Engineer: The target is a TetR/AcrR family transcriptional regulator from Nitrobacteraceae: MRYVEDHRRQTRDRIVENASYGLRQRGAEGLSVVDLMKLAGLTHGGFYNHFDSRAALVSEAIAFAMDQTTERWKKLATGKTSRERFEALIADYLSLRHRDNPKHGCALPTLAVDVARSSPSEQQALASKLEKMIDALVELLPGEPPGQARQIATGAIATLVGSIVLSRAVGAGKLSDRILDAGRKTVGGRTRKPQRRTTRATHCEKS

The starting binder is a nanobody: QVQLVESGGGLVQPGRSLRLSCAASGYTISKYVTAWYRQAPGKQRELVASIDALGDIEYADSVKGRFTISRDNGKNTVYLQMNSLKPEDTAVYYCNVGASPYWGQGTQVTVSS

Predicted complex (target, then binder):
């Protein structure tokens, strides 16, 4: 009885985790219940023992993947100064590995547009996890006033996600690499250019 | 300036092993994602293996169980141990650090009878 419940819970967790990898790789529309259960090494017959619907599994898998990203950011920050924390996050997120291996990456570049076409409850579940990601990034920002930190963190996440989306969409090549480089500079430049520098540089370069 | 030097390629028979090295200068490899890519003639460059700042490792499905990525932070060097080589592993192998857009000449691996 206890062993059966522990096994069922472990099986459910395996289904969610493996679904999240498949969904990050292929998007939401290309994977049936049969496909999602196969990713965990299971037949589809037990699906409704664990989940009320395909949409419920997909929503949980997205939430799992977003939590992985938030936890990864916290791990990257460990033992670093605030400037180093943010630089490490940018380098990791806008890496060639993240562009080229969506299976283990952030859910947002692959799945946010699918959720935009989903139910309000699925959108709210994503919004809840996005708020946690914003909170985590606020803690990593160097030297920002509290009222501005959340706006900067929100804009940074949008830039990070958009850079990955576009760099994947154009295919491998020079443009893809330039998009990632521009994304890194845009996000890094917002936090590296204090306001005092702009008041001093009125005579030099503003073009 | 970041400099990366790939070495260790060669011609080998199927089933044999090679060890590739990527020596870095001007760059601390432990702080960034370091990855091995390969490009066969007429194909796009593909990710083979990576190790990140947390020490987390990922492999392409085609090489999983046969290839091992590692790093020596003291030598600032990343390795790719390639076992049970197959003809389809034939390619120029490149390393990349921190998403640098630089792609050097790489090191040729040829697996042929």
């Amino acid at each position: 009885m206890r062993y059966v419940e522990d096994h069922r819970r472990q099986t459910r967790d395996r289904i969610v985790e493996n679904a999240s990898y498949g969904l990050r790789q292929r998007g939401a529309e290309g994977l049936s219940v049969v496909d999602l259960m196969k990713l965990a090494g299971l037949t589809h017959g037990g699906f409704y023992n664990h989940f009320d619907s395909r949409a419920a599994l997909v929503s949980e898998a997205i939430a799992f993947a977003m939590d992985q990203t938030t936890e990864r950011w916290k791990k990257l920050a460990t033992g670093k100064t605030s400037r180093e924390r943010f630089e490490a996050l940018i380098a990791d997120y806008l890496s060639l590995r993240h562009r080229d291996n969506p299976k283990h990456g952030c859910a947002l570049p692959t799945l946010a547009v699918d959720v935009a076409r989903s139910s309000p409850s699925e959108q709210q579940a994503l919004a809840s996890k996005l708020e946690k990601m914003i909170d985590a990034l606020v803690e990593l920002l160097p030297g920002e006033p509290p009222g501005q930190a959340r706006q900067i963190a929100t804009g940074a996440i949008a830039t990070l996600v958009g850079s990955i989306v576009l760099s994947r969409a154009v295919g491998a090549g020079k443009l893809s690499d330039r998009i990632l480089d521009a994304g890194r500079k845009t996000v890094g430049g917002r936090t590296r250019k204090p306001q005092r520098r702009t008041t001093r540089a009125t005579h030099c370069e503003k073009s | 300036q970041v400099q990366l030097v790939e070495s260790g390629g060669g011609l080998v028979q199927p089933g044999r092993s090679l060890r590739l090295s990527c020596a870095a200068s001007g760059y601390t490899i432990s702080k960034y994602v370091t990855a091995w890519y390969r490009q066969a003639p007429g194909k796009q460059r593909e990710l083979v293996a990576s190790i990140d700042a947390l020490g987390d490792i990922e492999y392409a499905d085609s090489v999983k169980g046969r290839f091992t990525i590692s790093r020596d932070n003291g030598k600032n060097t990343v390795y790719l141990q390639m076992n049970s080589l197959k003809p389809e592993d034939t390619a120029v192998y490149y390393c990349n650090v921190g998403a640098s857009p630089y792609w050097g000449q790489g090191t040729q691996v040829t697996v042929s009878s």

How does it sit on the target?

Analyst: Every structure and outcome here is predicted rather than measured. Numbering is sequential along each chain, with no antibody scheme. The binder's Val33, Leu47, Ser50, Asp52, Asp56 and Glu58 surround target Arg97, and CDR2 also reaches the helix bearing target Arg72, Lys75 and Leu76. Framework residues Tyr37 and Trp103 rest against target Leu96, while CDR3 meets target Arg184.

Engineer: Taking the binder's substitutions in order, what does Glu58→Tyr in CDR2 do?

Analyst: It comes out behind the starting design in the prediction. Glutamate forms a salt bridge with target Arg97, hydrogen-bonds to target Asn101 and lies against target His104. The bulkier tyrosine only leans on Asn101, apparently a poor exchange.

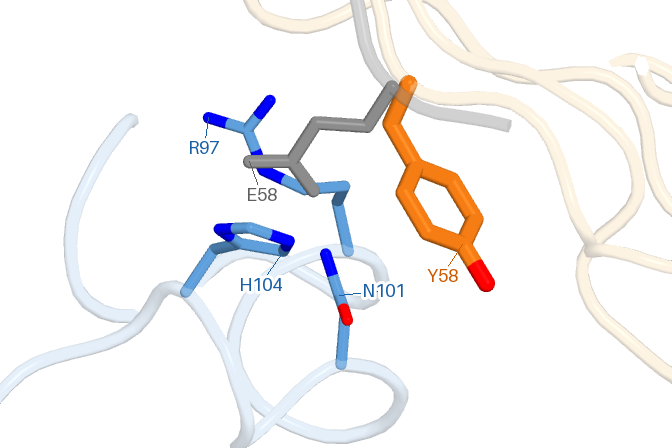
Glu58→Tyr, with the old side chain gray, the new one orange, and target Arg97, Asn101 and His104 blue. The close-ups each come from a single predicted structure, whose polar contacts are dashed; the text goes by what most predictions agree on, which may be fewer bonds.

Engineer: And Leu54→Pro, in the same loop?

Analyst: Predicted binding is weaker. Leucine spans target Arg72, Lys75 and Leu76, whereas proline misses Arg72. Binder Asp56 gains a salt bridge to target Lys75, but that seems not to compensate for proline's shorter reach or constrained backbone.

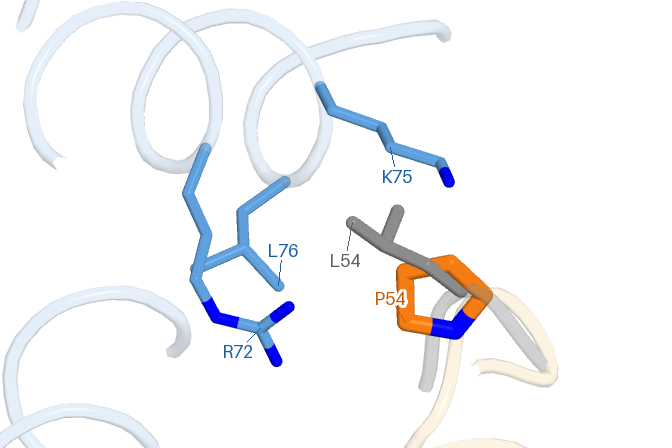
Leu54→Pro beside target Arg72, Lys75 and Leu76.

Engineer: What about Ala99→Pro in CDR3?

Analyst: It is predicted to improve binding and becomes the incumbent, the design that later rounds build on. The backbone hydrogen bond to target Arg184 survives, and the ring now nestles against that residue and target Ala91. This added packing probably outweighs the hydrogen bond lost between binder Tyr37 and the backbone of target Leu96.

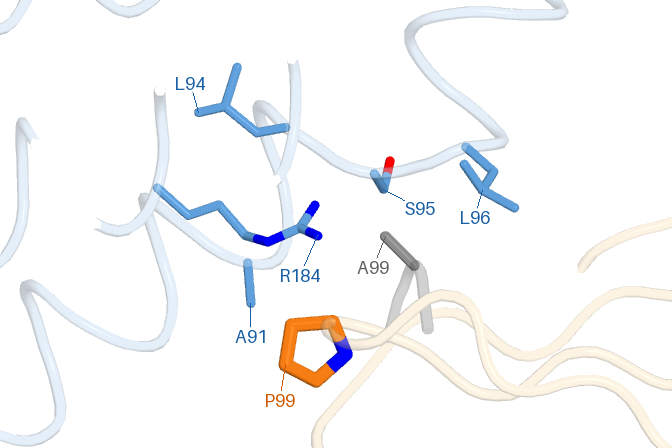
Ala99→Pro with target Ala91, Leu96 and Arg184.

Engineer: How does Val33→Ile/Glu58→Tyr fare, across CDR1 and CDR2?

Analyst: The pair falls behind the incumbent in the prediction. Isoleucine meets target Arg97 but not target Ser95. Tyrosine lies against target Asn101 and His104 without glutamate's polar bonds. Since tyrosine is already unfavorable alone, isoleucine's share is unclear.

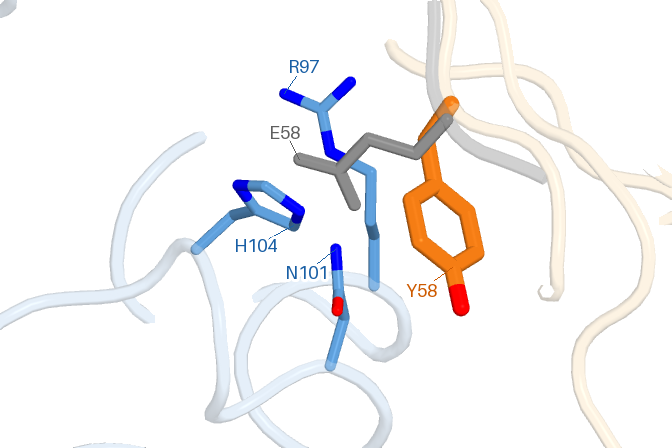
Glu58→Tyr near target Arg97, Asn101 and His104.

Engineer: And Glu58→Gln?

Analyst: Predicted binding is stronger, so glutamine is carried forward. Similar in size to glutamate, it keeps the packing against target Arg97 and His104 and the hydrogen bond to target Asn101. The salt bridge to Arg97 goes, while another appears between binder Asp61 and target Lys103. Shape and hydrogen bonding seem to matter more here than charge.

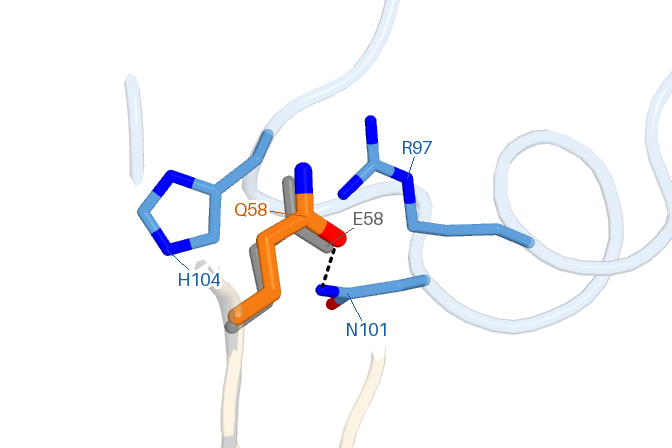
Glu58→Gln among target Arg97, Asn101 and His104.

Engineer: What comes of Thr34→Ser/Ser100→Asp, in CDR1 and CDR3?

Analyst: Together they are predicted to boost binding, and both join the incumbent. Position 34 has no stable contact either way. Ser100 only grazes target Arg184, whereas aspartate forms a salt bridge with it, despite the like charge of target Asp181 nearby. That bridge is a plausible cause, though neither substitution is tested alone.

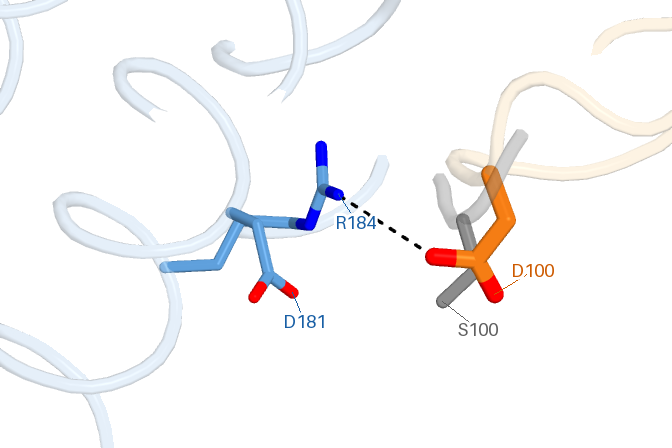
Ser100→Asp beside target Asp181 and Arg184.

Engineer: What does Asp52→Tyr do in CDR2?

Analyst: It comes out far behind in the prediction. Aspartate bridges target Arg72 and Arg97, although it sits near the acidic target Asp92. The variant cannot be placed reliably, so its contacts are unknown, but a large neutral ring presumably suits that arginine pair poorly.

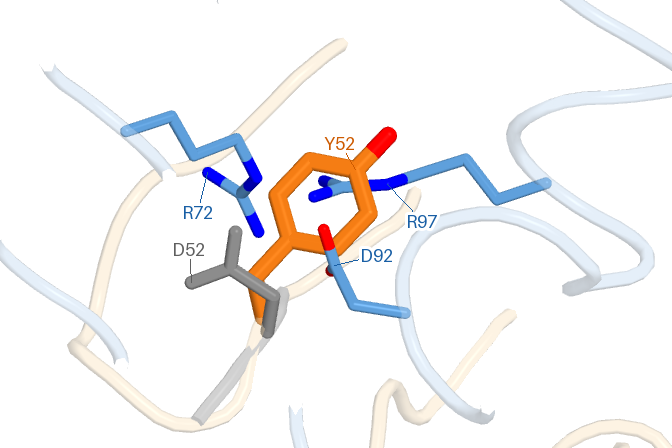
Asp52→Tyr laid onto the earlier design's pose, with target Arg72, Asp92 and Arg97.

Engineer: And Gln58→Ser/Asp100→Asn?

Analyst: Predicted binding is much weaker. The short serine scarcely reaches target Asn101 and His104, and neutral asparagine gives up the salt bridge to target Arg184. Binder Asp56 also loses its backbone hydrogen bond to target Arg97. With two patches disturbed, the blame cannot be divided.

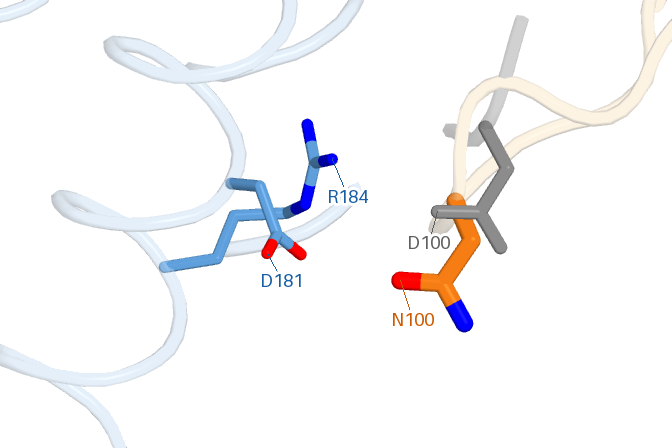
Asp100→Asn beside target Asp181 and Arg184.

Engineer: What about Gly55→Asp in CDR2?

Analyst: The prediction is essentially unchanged, and the incumbent stays. Neither residue holds a contact with the target, so the added charge appears to find no partner.

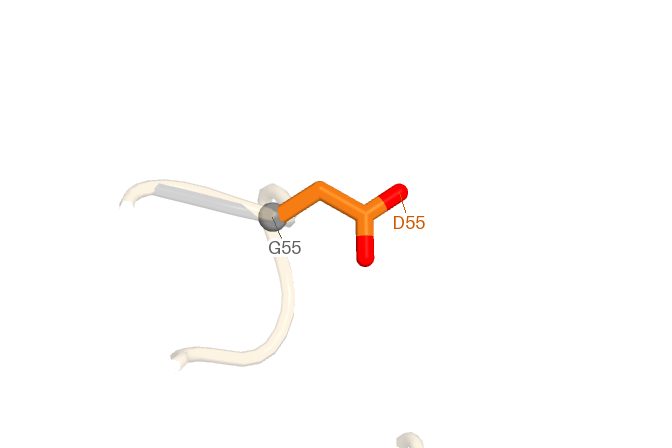
Gly55→Asp, with no target residue close enough to draw.

Engineer: How does Asp52→Thr compare?

Analyst: It is predicted to impair binding severely. Threonine still touches target Arg97, but the salt bridges to it and to target Arg72 vanish. With both a small and a large neutral replacement faring badly, the negative charge looks like what counts.

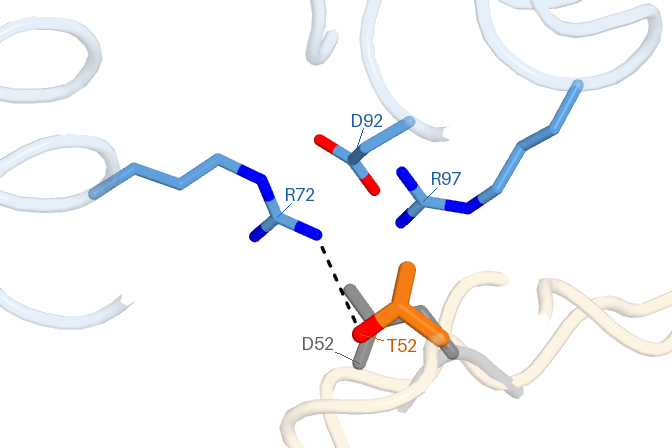
Asp52→Thr with target Arg72, Asp92 and Arg97.

Engineer: And Ile51→Gln/Gln58→Lys, both in CDR2?

Analyst: This round ends far behind in the prediction. In the incumbent, Ile51 merely brushes target Arg97, while Gln58 lies against it and bonds to target Asn101. The variant has no trustworthy placement, so contacts cannot explain the result. Lysine might repel Arg97, or losing isoleucine might unsettle the loop.

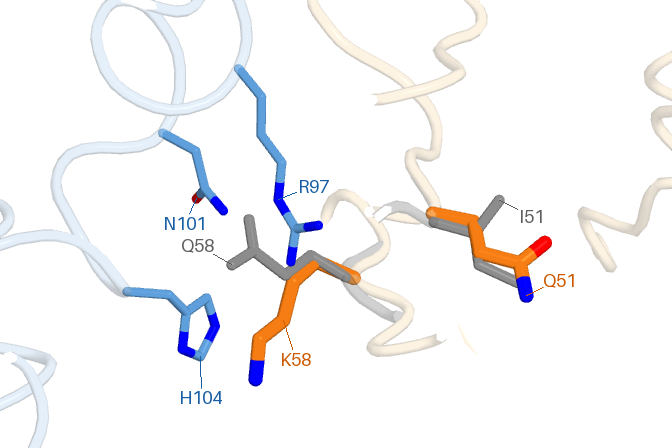
Ile51→Gln/Gln58→Lys with target Arg97, Asn101 and His104.

Engineer: What happens with Pro99→Arg/Asp100→Tyr in CDR3?

Analyst: The pair is predicted to diminish binding sharply. Arginine retains contact with target Ala91 but loses proline's packing and backbone hydrogen bond with target Arg184. Tyrosine only skims target Asp181 and Arg184, with no salt bridge. Releasing Arg184 at both positions is the likely cost.

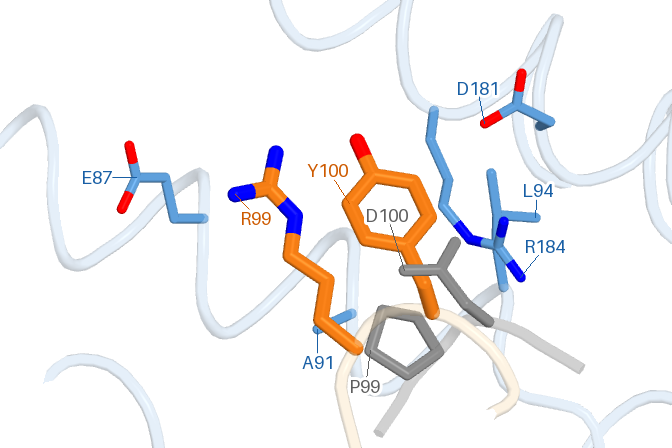
Pro99→Arg/Asp100→Tyr near target Ala91, Asp181 and Arg184.

Engineer: And Asp56→Val in CDR2?

Analyst: It comes out about level in the prediction and is not kept. Valine loses the salt bridge to target Arg72 but preserves the backbone hydrogen bond to target Arg97. This bridge seems dispensable, perhaps because binder Asp52 also pairs with Arg72.

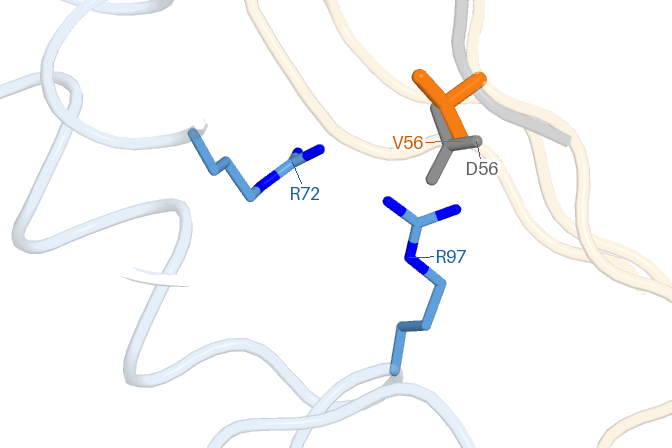
Asp56→Val beside target Arg72 and Arg97.

Engineer: What about its neighbor, Ile57→Thr?

Analyst: Predicted binding is about the same, so the incumbent stands. Neither side chain steadily engages the target. The backbone hydrogen bond from binder Asp56 to target Arg97 drops out, apparently at little cost.

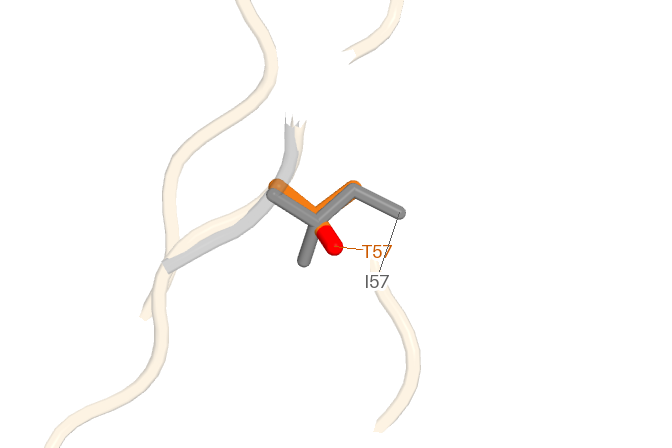
Ile57→Thr, with no target residue near enough to show.

Engineer: How does Gln58→Gly/Asp100→Asn fare?

Analyst: Predicted binding is far weaker. Glycine, lacking a side chain, lets go of target Arg97, Asn101 and His104, and asparagine offers target Arg184 a hydrogen bond in place of a salt bridge. Binder Leu47 also parts from Arg97 and the target's own Asp100, and binder Ser50 loses its hydrogen bond to Arg97. The disruption seems to spread, though neither substitution can be singled out.

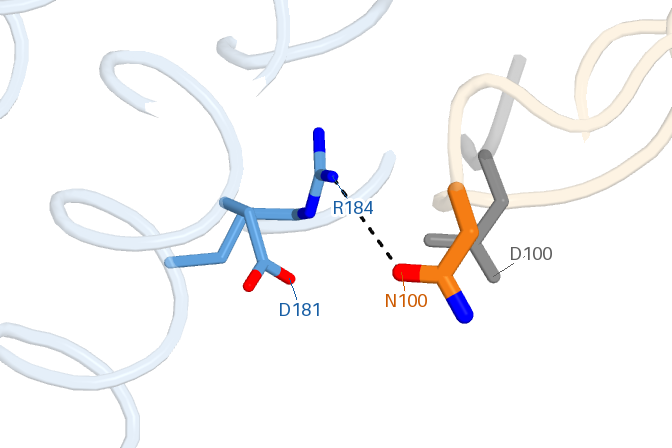
Asp100→Asn with target Asp181 and Arg184.

Engineer: And Gln58→Ile alone?

Analyst: That is predicted to impair binding. Isoleucine touches target Arg97, Asn101 and His104, but its side chain cannot hydrogen-bond, and binder Leu47 again separates from target Arg97 and Asp100. As with tyrosine, packing without the bond to Asn101 appears insufficient.

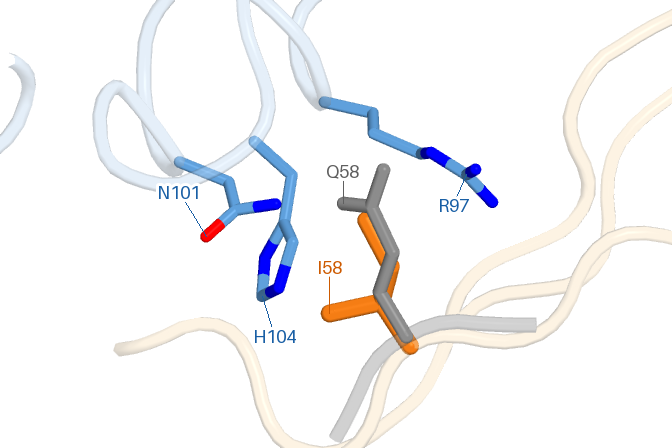
Gln58→Ile among target Arg97, Asn101 and His104.

Engineer: What does Val33→Arg do in CDR1?

Analyst: It lands far behind the incumbent in the prediction. Valine sits against target Arg97, and no dependable arrangement emerges for the variant. A long, positive side chain could crowd and repel that arginine, but this is inference.

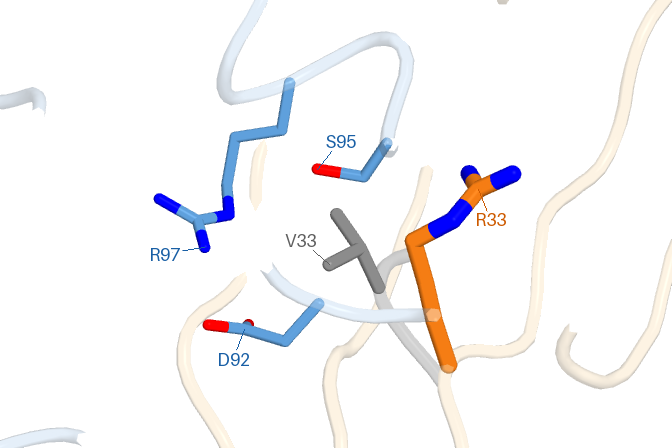
Val33→Arg with target Asp92, Ser95 and Arg97.

Engineer: Which design is best overall?

Analyst: The one carrying Thr34→Ser/Glu58→Gln/Ala99→Pro/Ser100→Asp. Its predicted binding is far stronger than the starting design's, and its interface is modelled with confidence. Its sequence is: QVQLVESGGGLVQPGRSLRLSCAASGYTISKYVSAWYRQAPGKQRELVASIDALGDIQYADSVKGRFTISRDNGKNTVYLQMNSLKPEDTAVYYCNVGPDPYWGQGTQVTVSS

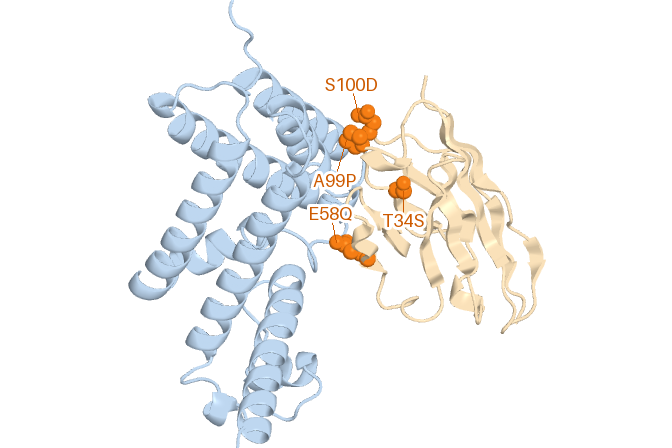
The final complex, with the target pale blue, the binder pale orange and the side chains that differ from the start as orange spheres.

Engineer: So what does this target want from a binder?

Analyst: The predictions favor a binder fitted to target Arg72, Arg97 and Arg184. They favor aspartate at binder position 52 to bridge the first two, leucine at 54 along the helix, and compact valine at 33. At 58 they prefer glutamine, which both packs and hydrogen-bonds to target Asn101. In CDR3, proline at 99 and probably aspartate at 100 hold Arg184.

Binder positions 55 to 57 tolerate the substitutions tried, without gain. The predictions argue against neutral residues at 52, proline at 54, arginine at 33, and aromatic or hydrophobic residues at 58. Tiny or positive residues at 58 and loss of the charge at 100 also look unfavorable, although that evidence comes only from paired substitutions.